A nanobody against a Next to BRCA1 central domain-containing protein

The target comes from Caloramator quimbayensis, and its sequence may be one domain of the protein: MSKLSQYNALINSDINEIIMHPNEINKIKIKVRNTGTMTWIPQKEKSINISYHILDRNGKTILRDGERTGLPYAIRTGEEALIDMKLKSPDTEGSYKIEIDMVHEGVTWFEQKGSKTLIINLEVKK

The starting design is a nanobody: QVQLVETGGGLVQPGGSLRLSCTASGFTSSDDFMTWYRQAPGKQRELVAVIFIKEDIINYTDSVRGRFTISRDNTKNMVYLQMNSLKPEDTAVYYCNVGTTRSWGQGTQVTVSS

The predicted pose of the binder on its target:
């Protein structure tokens, strides 16, 4: 069965766990590859950005719309970029999961079209 | 240097089928995906199908979804495009490509006409 989506991405990182203070802003290196059929073009109305959801340790979404990070250049099918993704930690200590995805602003998250996300564990503590 | 040879085009009636073949040589291991494009007269070249070899990911442009199938040989030097239920709007010169190379072959003409 062929996979059929203009919205598709491979999202990878060398990091599988992050430790942050509450309300801290950090940047993490994420590699993305365009595996769909649509070129990702930055800085237009309805831009394509990398972002994330924050989930609790049970997988329940506690923040749907994480910080947005724009693309450094247009990414055609098959091309990739290394992105310093902005991440803001929750204000409450605890164990969380960060579900990283691409988003076409005002249109769709890529996961809603069948694209796999990247999950990284986040520990928030003082 | 990448060399690309497309074959299998021809004249076919609407609803017919064709199988295009592409032989690629001179590419490197960094060229890990293969594509088919097409260009109709007076239009820009458009991506039709892509296959990512290592990830085994296949994607199509919406206008051909469910009708066209991209596949590859076990040798990894050949890629195919099976085109079924052909429509007049599929009339174009079809090109294959390997990775992000800017080299193009001669292409193969597909004409769908009653």
């Amino acid at each position: 069965m062929s996979k059929l989506s203009q919205y598709n991405a491979l999202i990878n990182s060398d990091i599988n766990e992050i430790i942050m203070h509450p309300n801290e802003i950090n940047k993490i290196k994420i590699k993305v590859r365009n595996t769909g059929t649509m070129t990702w073009i930055p800085q237009k109305e309805k831009s394509i950005n990398i972002s994330y959801h924050i989930l609790d340790r049970n997988g329940k979404t506690i923040l749907r719309d994480g910080e947005r990070t724009g693309l450094p250049y247009a990414i055609r099918t098959g091309e990739e970029a290394l992105i310093d993704m902005k991440l803001k930690s929750p204000d409450t200590e605890g164990s969380y999961k960060i579900e990283i995805d691409m988003v076409h602003e005002g249109v769709t998250w890529f996961e809603q079209k069948g694209s796999k996300t990247l999950i990284i564990n986040l520990e928030v503590k003082k | 240097q990448v060399q690309l040879v497309e074959t299998g085009g021809g004249l076919v009636q609407p609803g017919g089928s064709l199988r295009l073949s592409c032989t690629a040589s001179g590419f490197t291991s960094s060229d890990d995906f293969m594509t088919w494009y097409r260009q109709a007269p007076g239009k820009q070249r458009e991506l039709v199908a892509v296959i990512f070899i290592k990830e085994d990911i296949i994607n199509y442009t919406d206008s051909v979804r469910g009708r066209f199938t991209i596949s590859r040989d076990n040798t990894k030097n050949m890629v195919y495009l099976q085109m079924n239920s052909l429509k007049p709007e599929d009339t174009a010169v079809y090109y294959c490509n390997v990775g992000t190379t800017r080299s193009w072959g001669q292409g193969t003409q597909v004409t769908v006409s009653s």

All structures and outcomes here are a structural model's predictions, plausible but untested. Numbering is sequential along each chain, with no antibody scheme.

The binder lays CDR2 across target Leu10, Arg33, Thr35, Thr77 and Gly78. Binder Asp32 and Glu55 form salt bridges with target Arg33, while framework residues meet the target's loops at Leu4, Thr37 and Thr77. Each round makes substitutions in the template, the best design so far.

Round 1 tries F33I and E55T. Binder Phe33 rests on target Gly78, while Glu55 touches target Leu10 and pairs with target Arg33. Can I order this pair without worrying about losing binding? No, binding is predicted to drop, and the model cannot place the binder reliably. Losing the negative charge beside target Arg33 may matter, but either substitution could be responsible.

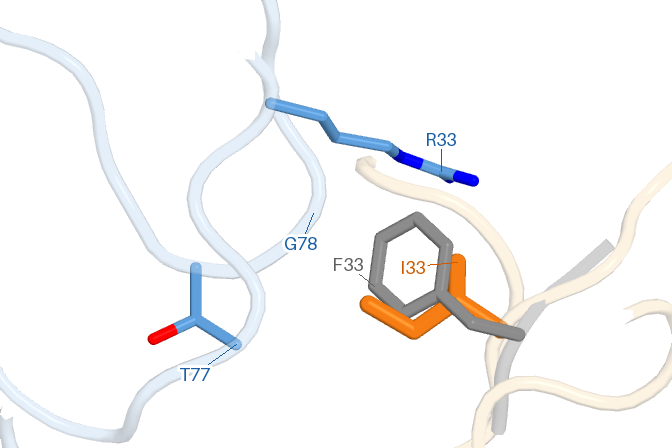
F33I near target Arg33, Thr77 and Gly78, with the old side chain gray, the new one orange and target residues blue. Throughout, dashed lines are the polar contacts of just the one model drawn; the text follows the consensus of the predictions, so the two can differ.

Round 2 makes F52L, in the CDR2 ring that lies against target Arg33, Thr35, Thr77 and Gly78. Would this variant bind better or worse than the template? Far worse, by prediction, with no dependable binding position. Leucine is hydrophobic too, so the patch probably needs the ring's broad, flat shape.

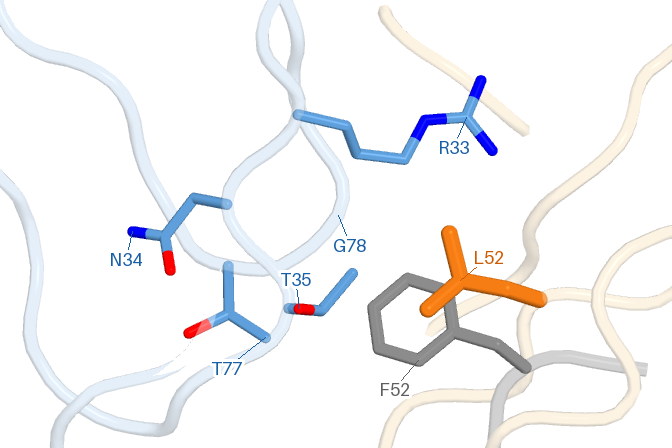
F52L beside target Arg33, Thr35, Thr77 and Gly78.

Round 3 pairs F52V, at that same ring, with I58F, where the isoleucine grazes target Ser2, Lys3 and Leu4. How is binding affected? Very negatively, the model predicts, and the complex becomes uncertain. Valine offers even less surface than leucine, though Phe58 may share the blame.

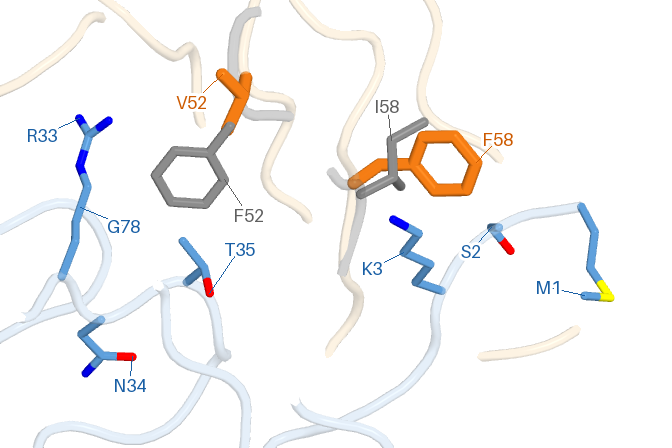
F52V and I58F, overlaid on the earlier pose, with target Ser2, Lys3, Arg33 and Thr35.

Round 4 makes F52D, putting an acid where the ring meets target Arg33 and its neighbors. If the binder carried it, would binding get stronger? No, it is expected to weaken sharply, and no convincing arrangement emerges. Any attraction to the arginine apparently cannot repay the lost packing and the cost of burying a charge.

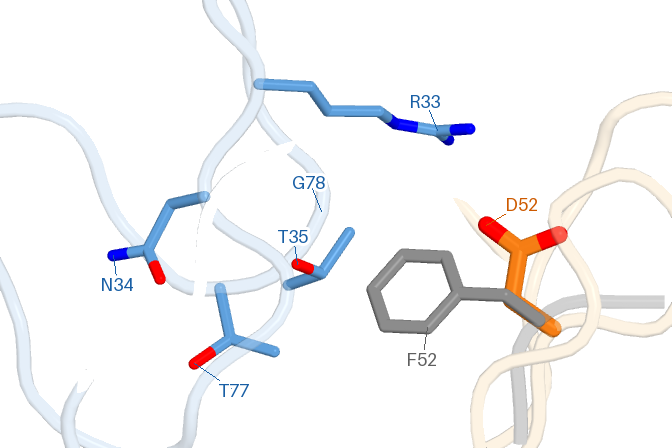
F52D, overlaid on the earlier pose, among target Arg33, Thr35, Thr77 and Gly78.

Round 5 tries F33S, at the CDR1 ring over target Gly78. Can I order it without risking binding? No, predicted binding falls steeply, and the binder's placement is unclear. Glycine has no side chain, and a small polar serine probably leaves that flat spot uncovered.

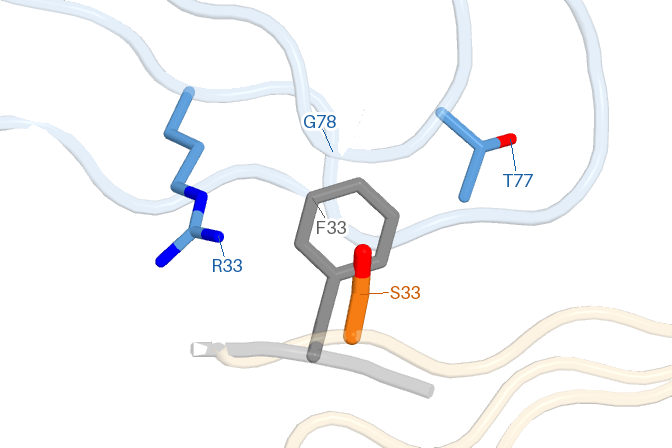
F33S near target Arg33, Thr77 and Gly78.

Round 6 combines F33H, F52Y, I57F and N59Y. Binder Phe33 and Phe52 share target Gly78, Ile57 touches target Leu10 and Thr35, and Asn59 hydrogen-bonds to the target backbone at Ser5 and Thr35. Would this variant bind better or worse? Much worse in the model, which settles on no trustworthy complex. Added bulk may crowd CDR2, but no single cause can be separated out.

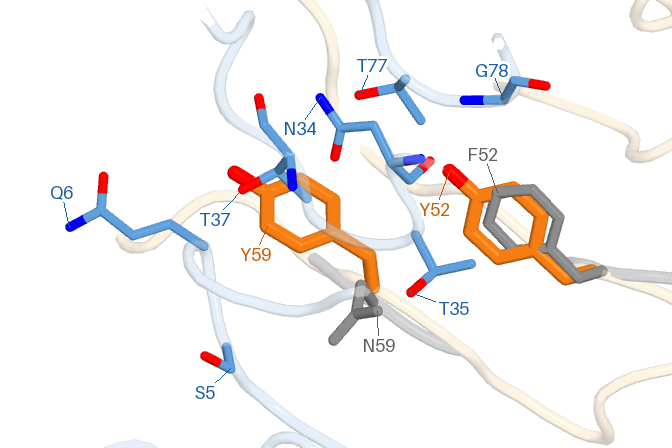
N59Y and F52Y, overlaid on the earlier pose, near target Ser5, Thr35, Thr77 and Gly78.

Round 7 brings F52W, D56G, I57T and I58L. Binder Phe52 and Ile57 both lean on target Thr35, Ile58 brushes the target's N-terminus, and Asp56 has no lasting contact. How is binding affected? It is computed to suffer badly, with the docking left unresolved. Tryptophan may be too large, or threonine too polar beside target Leu10.

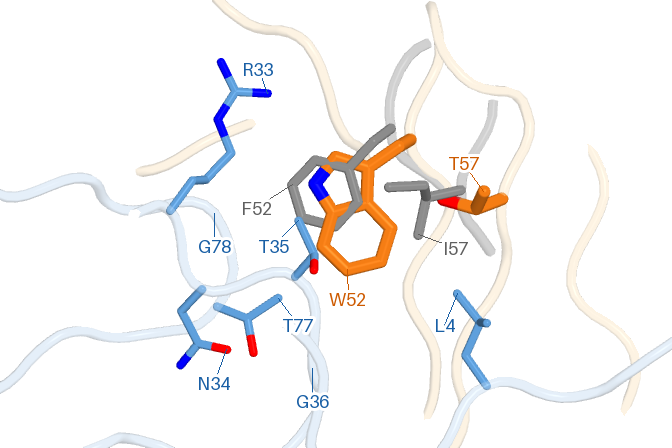
F52W and I57T with target Leu4, Arg33, Thr35 and Gly78.

Round 8 tries E55D and T101R. Binder Glu55 meets target Leu10 and Arg33, while Thr101 in CDR3 makes no steady contact. With these substitutions, would binding get stronger? Yes, it is predicted to, and this becomes the template. Asp55 keeps the Leu10 contact and the salt bridge, Arg101 stays unengaged, and binder Arg65 gains a hydrogen bond to the backbone of target Lys3. The shorter acid may hold its partner with less flexing, but neither substitution is tested alone.

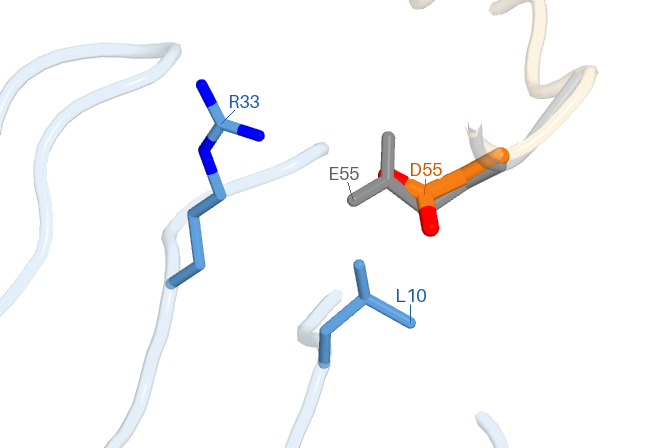
E55D beside target Leu10 and Arg33.

Round 9 makes M34V, F52I, T100G and R102K. Binder Met34 has no stable contact, Phe52 covers target Arg33, Thr35 and Gly78, Thr100 makes a backbone hydrogen bond with target Arg76, and Arg102 lies against that same like-charged residue. Can I safely order this set? No, a large loss of binding is predicted, with no reliable fit. Removing the ring at 52 could suffice, judging by F52L.

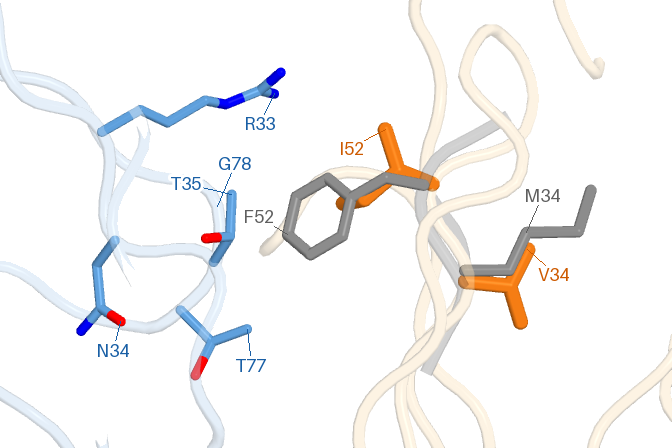
F52I and M34V, overlaid on the earlier pose, near target Arg33, Thr35 and Gly78.

Round 10 makes F33I alone, replacing the ring on target Gly78. Would it bind better or worse than the template? Better, the model predicts, and it is carried forward. Ile33 only skims target Arg33, Thr77 and Gly78. Binder Asn59 shifts toward target Leu4 and Thr37 and hydrogen-bonds to the Ser5 backbone, while Ile57 leaves target Thr35 and Tyr60 loses a backbone bond with target Ser5. These trades do not clearly explain the gain. The result casts suspicion on E55T in round 1, although the template differs.

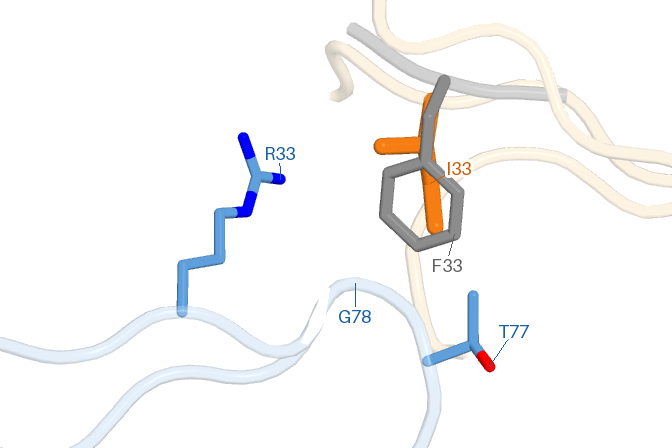
F33I alongside target Arg33, Thr77 and Gly78.

Round 11 tries N59S, where the asparagine touches target Leu4 and Thr37 and bonds to the target backbone at Ser5 and Thr35. How is binding affected? It isn't, really, in the prediction, so the template stays. Ser59 keeps the Thr35 bond and touches target Leu4 and Gly36. Binder Phe52 and Ile57 regain target Thr77 and Thr35, and Ile58 bonds backbone to backbone with target Leu4. Binder Arg65 loses its bond to that leucine and Thr100 leaves target Gly78 and Glu79, so gains and losses plausibly cancel.

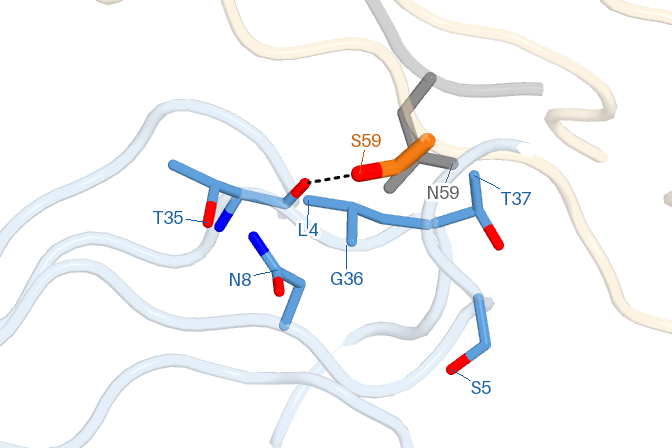
N59S among target Leu4, Ser5, Thr35 and Gly36.

Round 12 pairs N59H, at that backbone-bonding asparagine, with T100Y, where the threonine rests on target Gly78 and Glu79. Would binding get stronger? No, modelled binding weakens greatly, and the binder finds no clear seat. Either ring may be too bulky for a spot that held a small polar residue.

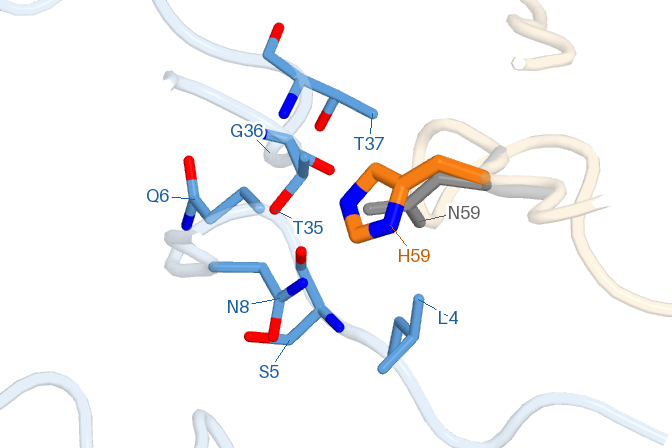
N59H, overlaid on the earlier pose, near target Leu4, Ser5, Thr35 and Thr37.

Round 13 combines F52G, D55S, N59Y and T100D. Binder Phe52 and Asp55 engage target Arg33, Asn59 bonds to the target backbone, and Thr100 touches target Glu79. Can I order this without losing binding? No, expect a severe drop, with no credible complex in the model. The ring and a salt bridge vanish together, and Asp100 may repel target Glu79.

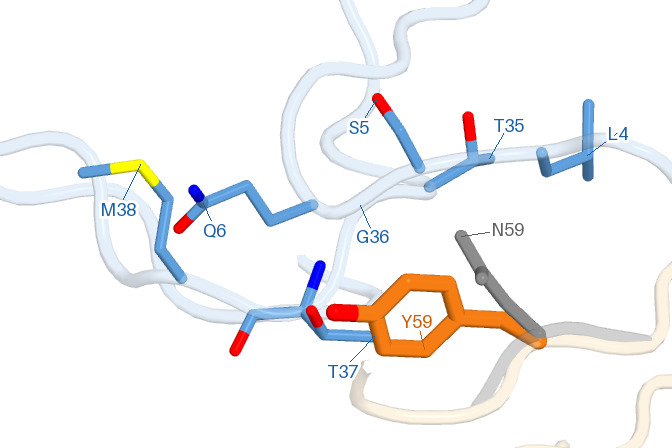
N59Y, overlaid on the earlier pose, beside target Leu4, Ser5, Thr35 and Thr37.

Round 14 makes D31E, I33F, I58L and N59S. Binder Asp31 has no steady partner, Ile33 skims the area around target Gly78, Ile58 grazes target Leu4, and Asn59 bonds to target Ser5 and Thr35. Would this variant bind better or worse? Better, by prediction, making it the new template. Glu31 stays free, Phe33 covers target Thr77 and Gly78, Leu58 bonds backbone to backbone with target Leu4, and Ser59 holds target Thr35 and Gly36. The surrounding contacts shift much as in round 11, and binder Tyr60 reaches target Lys3. Since N59S alone is neutral, the gain probably involves the other substitutions.

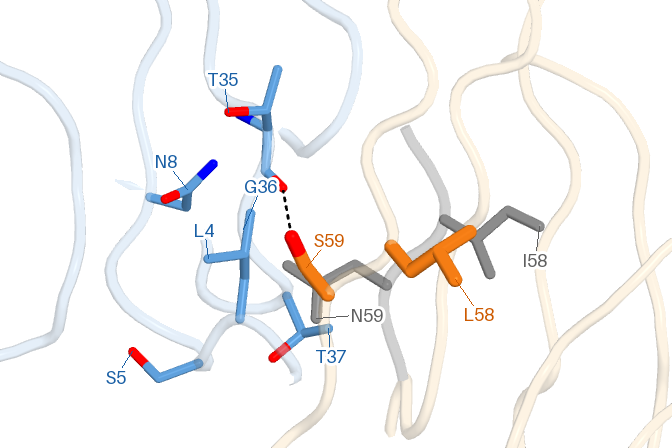
N59S and I58L with target Leu4, Ser5, Thr35 and Gly36.

Round 15 tries D32A and D55E. Binder Asp32 forms a salt bridge with target Arg33, while Asp55 now touches only target Leu10. How is binding affected? Hardly at all, the model predicts, and the template is kept. Ala32 loses contact, but Glu55 reaches target Arg33 and keeps Leu10. One salt bridge seems to stand in for the other.

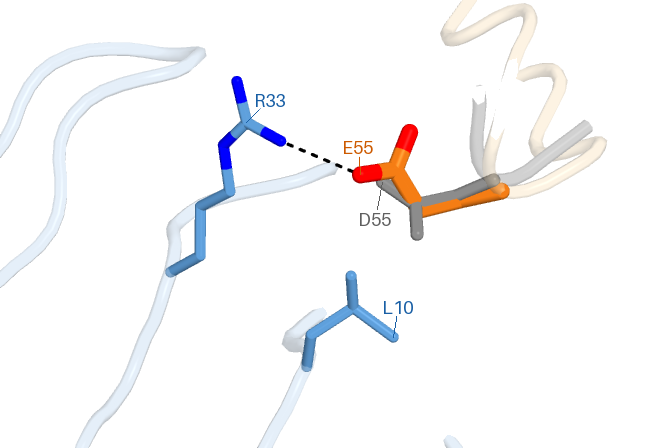
D55E next to target Leu10 and Arg33.

Round 16 makes I57F, where the isoleucine sits against target Leu10 and Thr35. Would binding get stronger? No, it is predicted to weaken greatly. Phe57 still touches target Leu10 but trades Thr35 for Leu4. The ring probably cannot fit where the compact, branched side chain does.

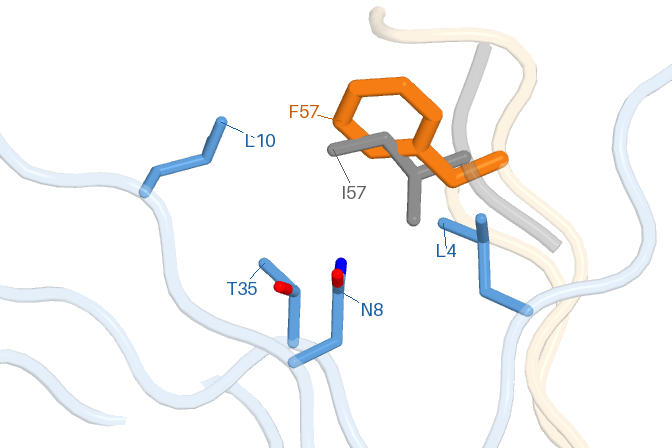
F57 from the I57F substitution among target Leu4, Leu10 and Thr35.

Round 17 brings F52D, I57R, S59P and R102Q. Binder Phe52, Ile57 and Ser59 all meet target Thr35, while Arg102 now lacks a steady contact. Can I order this set without worry? No, computed binding falls heavily, and the placement is unreliable. F52D is already damaging alone, Arg57 puts charge on a hydrophobic contact, and proline lacks serine's hydroxyl.

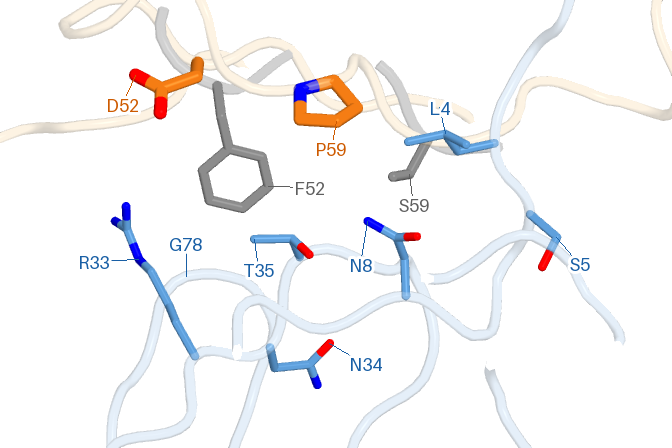
F52D and S59P, overlaid on the earlier pose, near target Ser5, Arg33, Thr35 and Gly78.

Round 18 combines D32T, F52H, D55E and R102Y. Binder Asp32 and Phe52 engage target Arg33, Asp55 touches target Leu10, and Arg102 is unengaged. Would this variant bind better or worse? Far worse in the prediction, with no settled complex. Round 15 tolerates similar changes at 32 and 55, which points toward the more polar His52, though Tyr102 is not excluded.

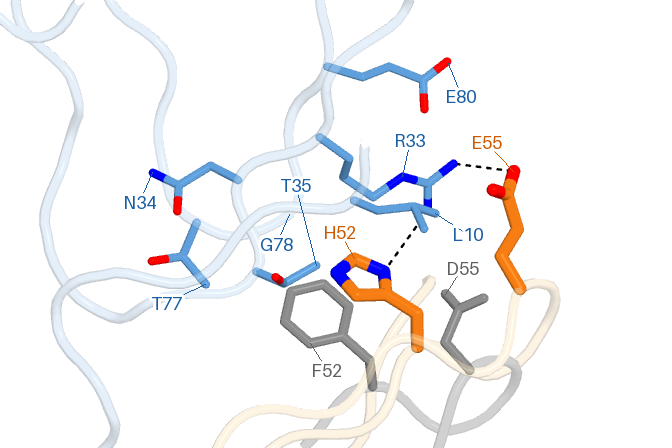
F52H and D55E with target Leu10, Arg33, Thr35 and Gly78.

The best design overall is the template from round 14: QVQLVETGGGLVQPGGSLRLSCTASGFTSSEDFMTWYRQAPGKQRELVAVIFIKDDILSYTDSVRGRFTISRDNTKNMVYLQMNSLKPEDTAVYYCNVGTRRSWGQGTQVTVSS

It carries D31E, E55D, I58L, N59S and T101R, and is predicted to bind far better than the start, with a confidently modelled interface.

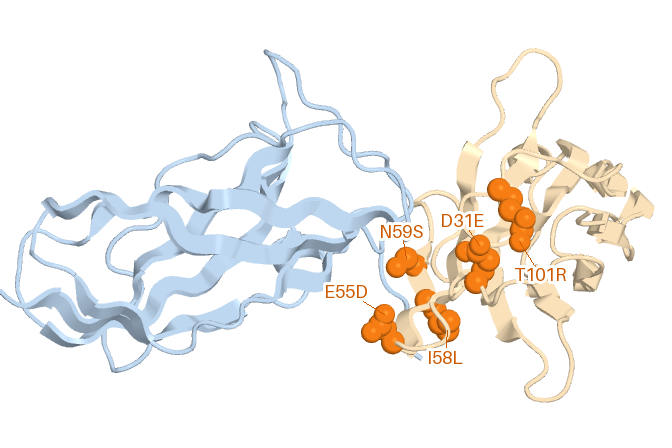
The final complex, with the target pale blue, the binder pale orange and side chains that differ from the start as orange spheres.

What does this target want from a binder? The predictions favor phenylalanine at binder position 52, spread over target Arg33, Thr35, Thr77 and Gly78, since every variant replacing it fares far worse. They favor isoleucine at 57 against target Leu10 and Thr35, a hydrophobic phenylalanine or isoleucine at 33, and an acid at 32 or 55 within reach of target Arg33. Position 59 suits a small polar serine or asparagine that bonds to the backbone of target Thr35. Binder Leu58, Tyr60 and Arg65 hold the target's N-terminal loop, largely through its backbone, while Leu47 and Val50 cover target Thr77, although most of these go untested.

The predictions argue against serine at 33, phenylalanine at 57 and any replacement tried at 52. Rings or proline at 59 also look risky, though they appear only alongside other substitutions.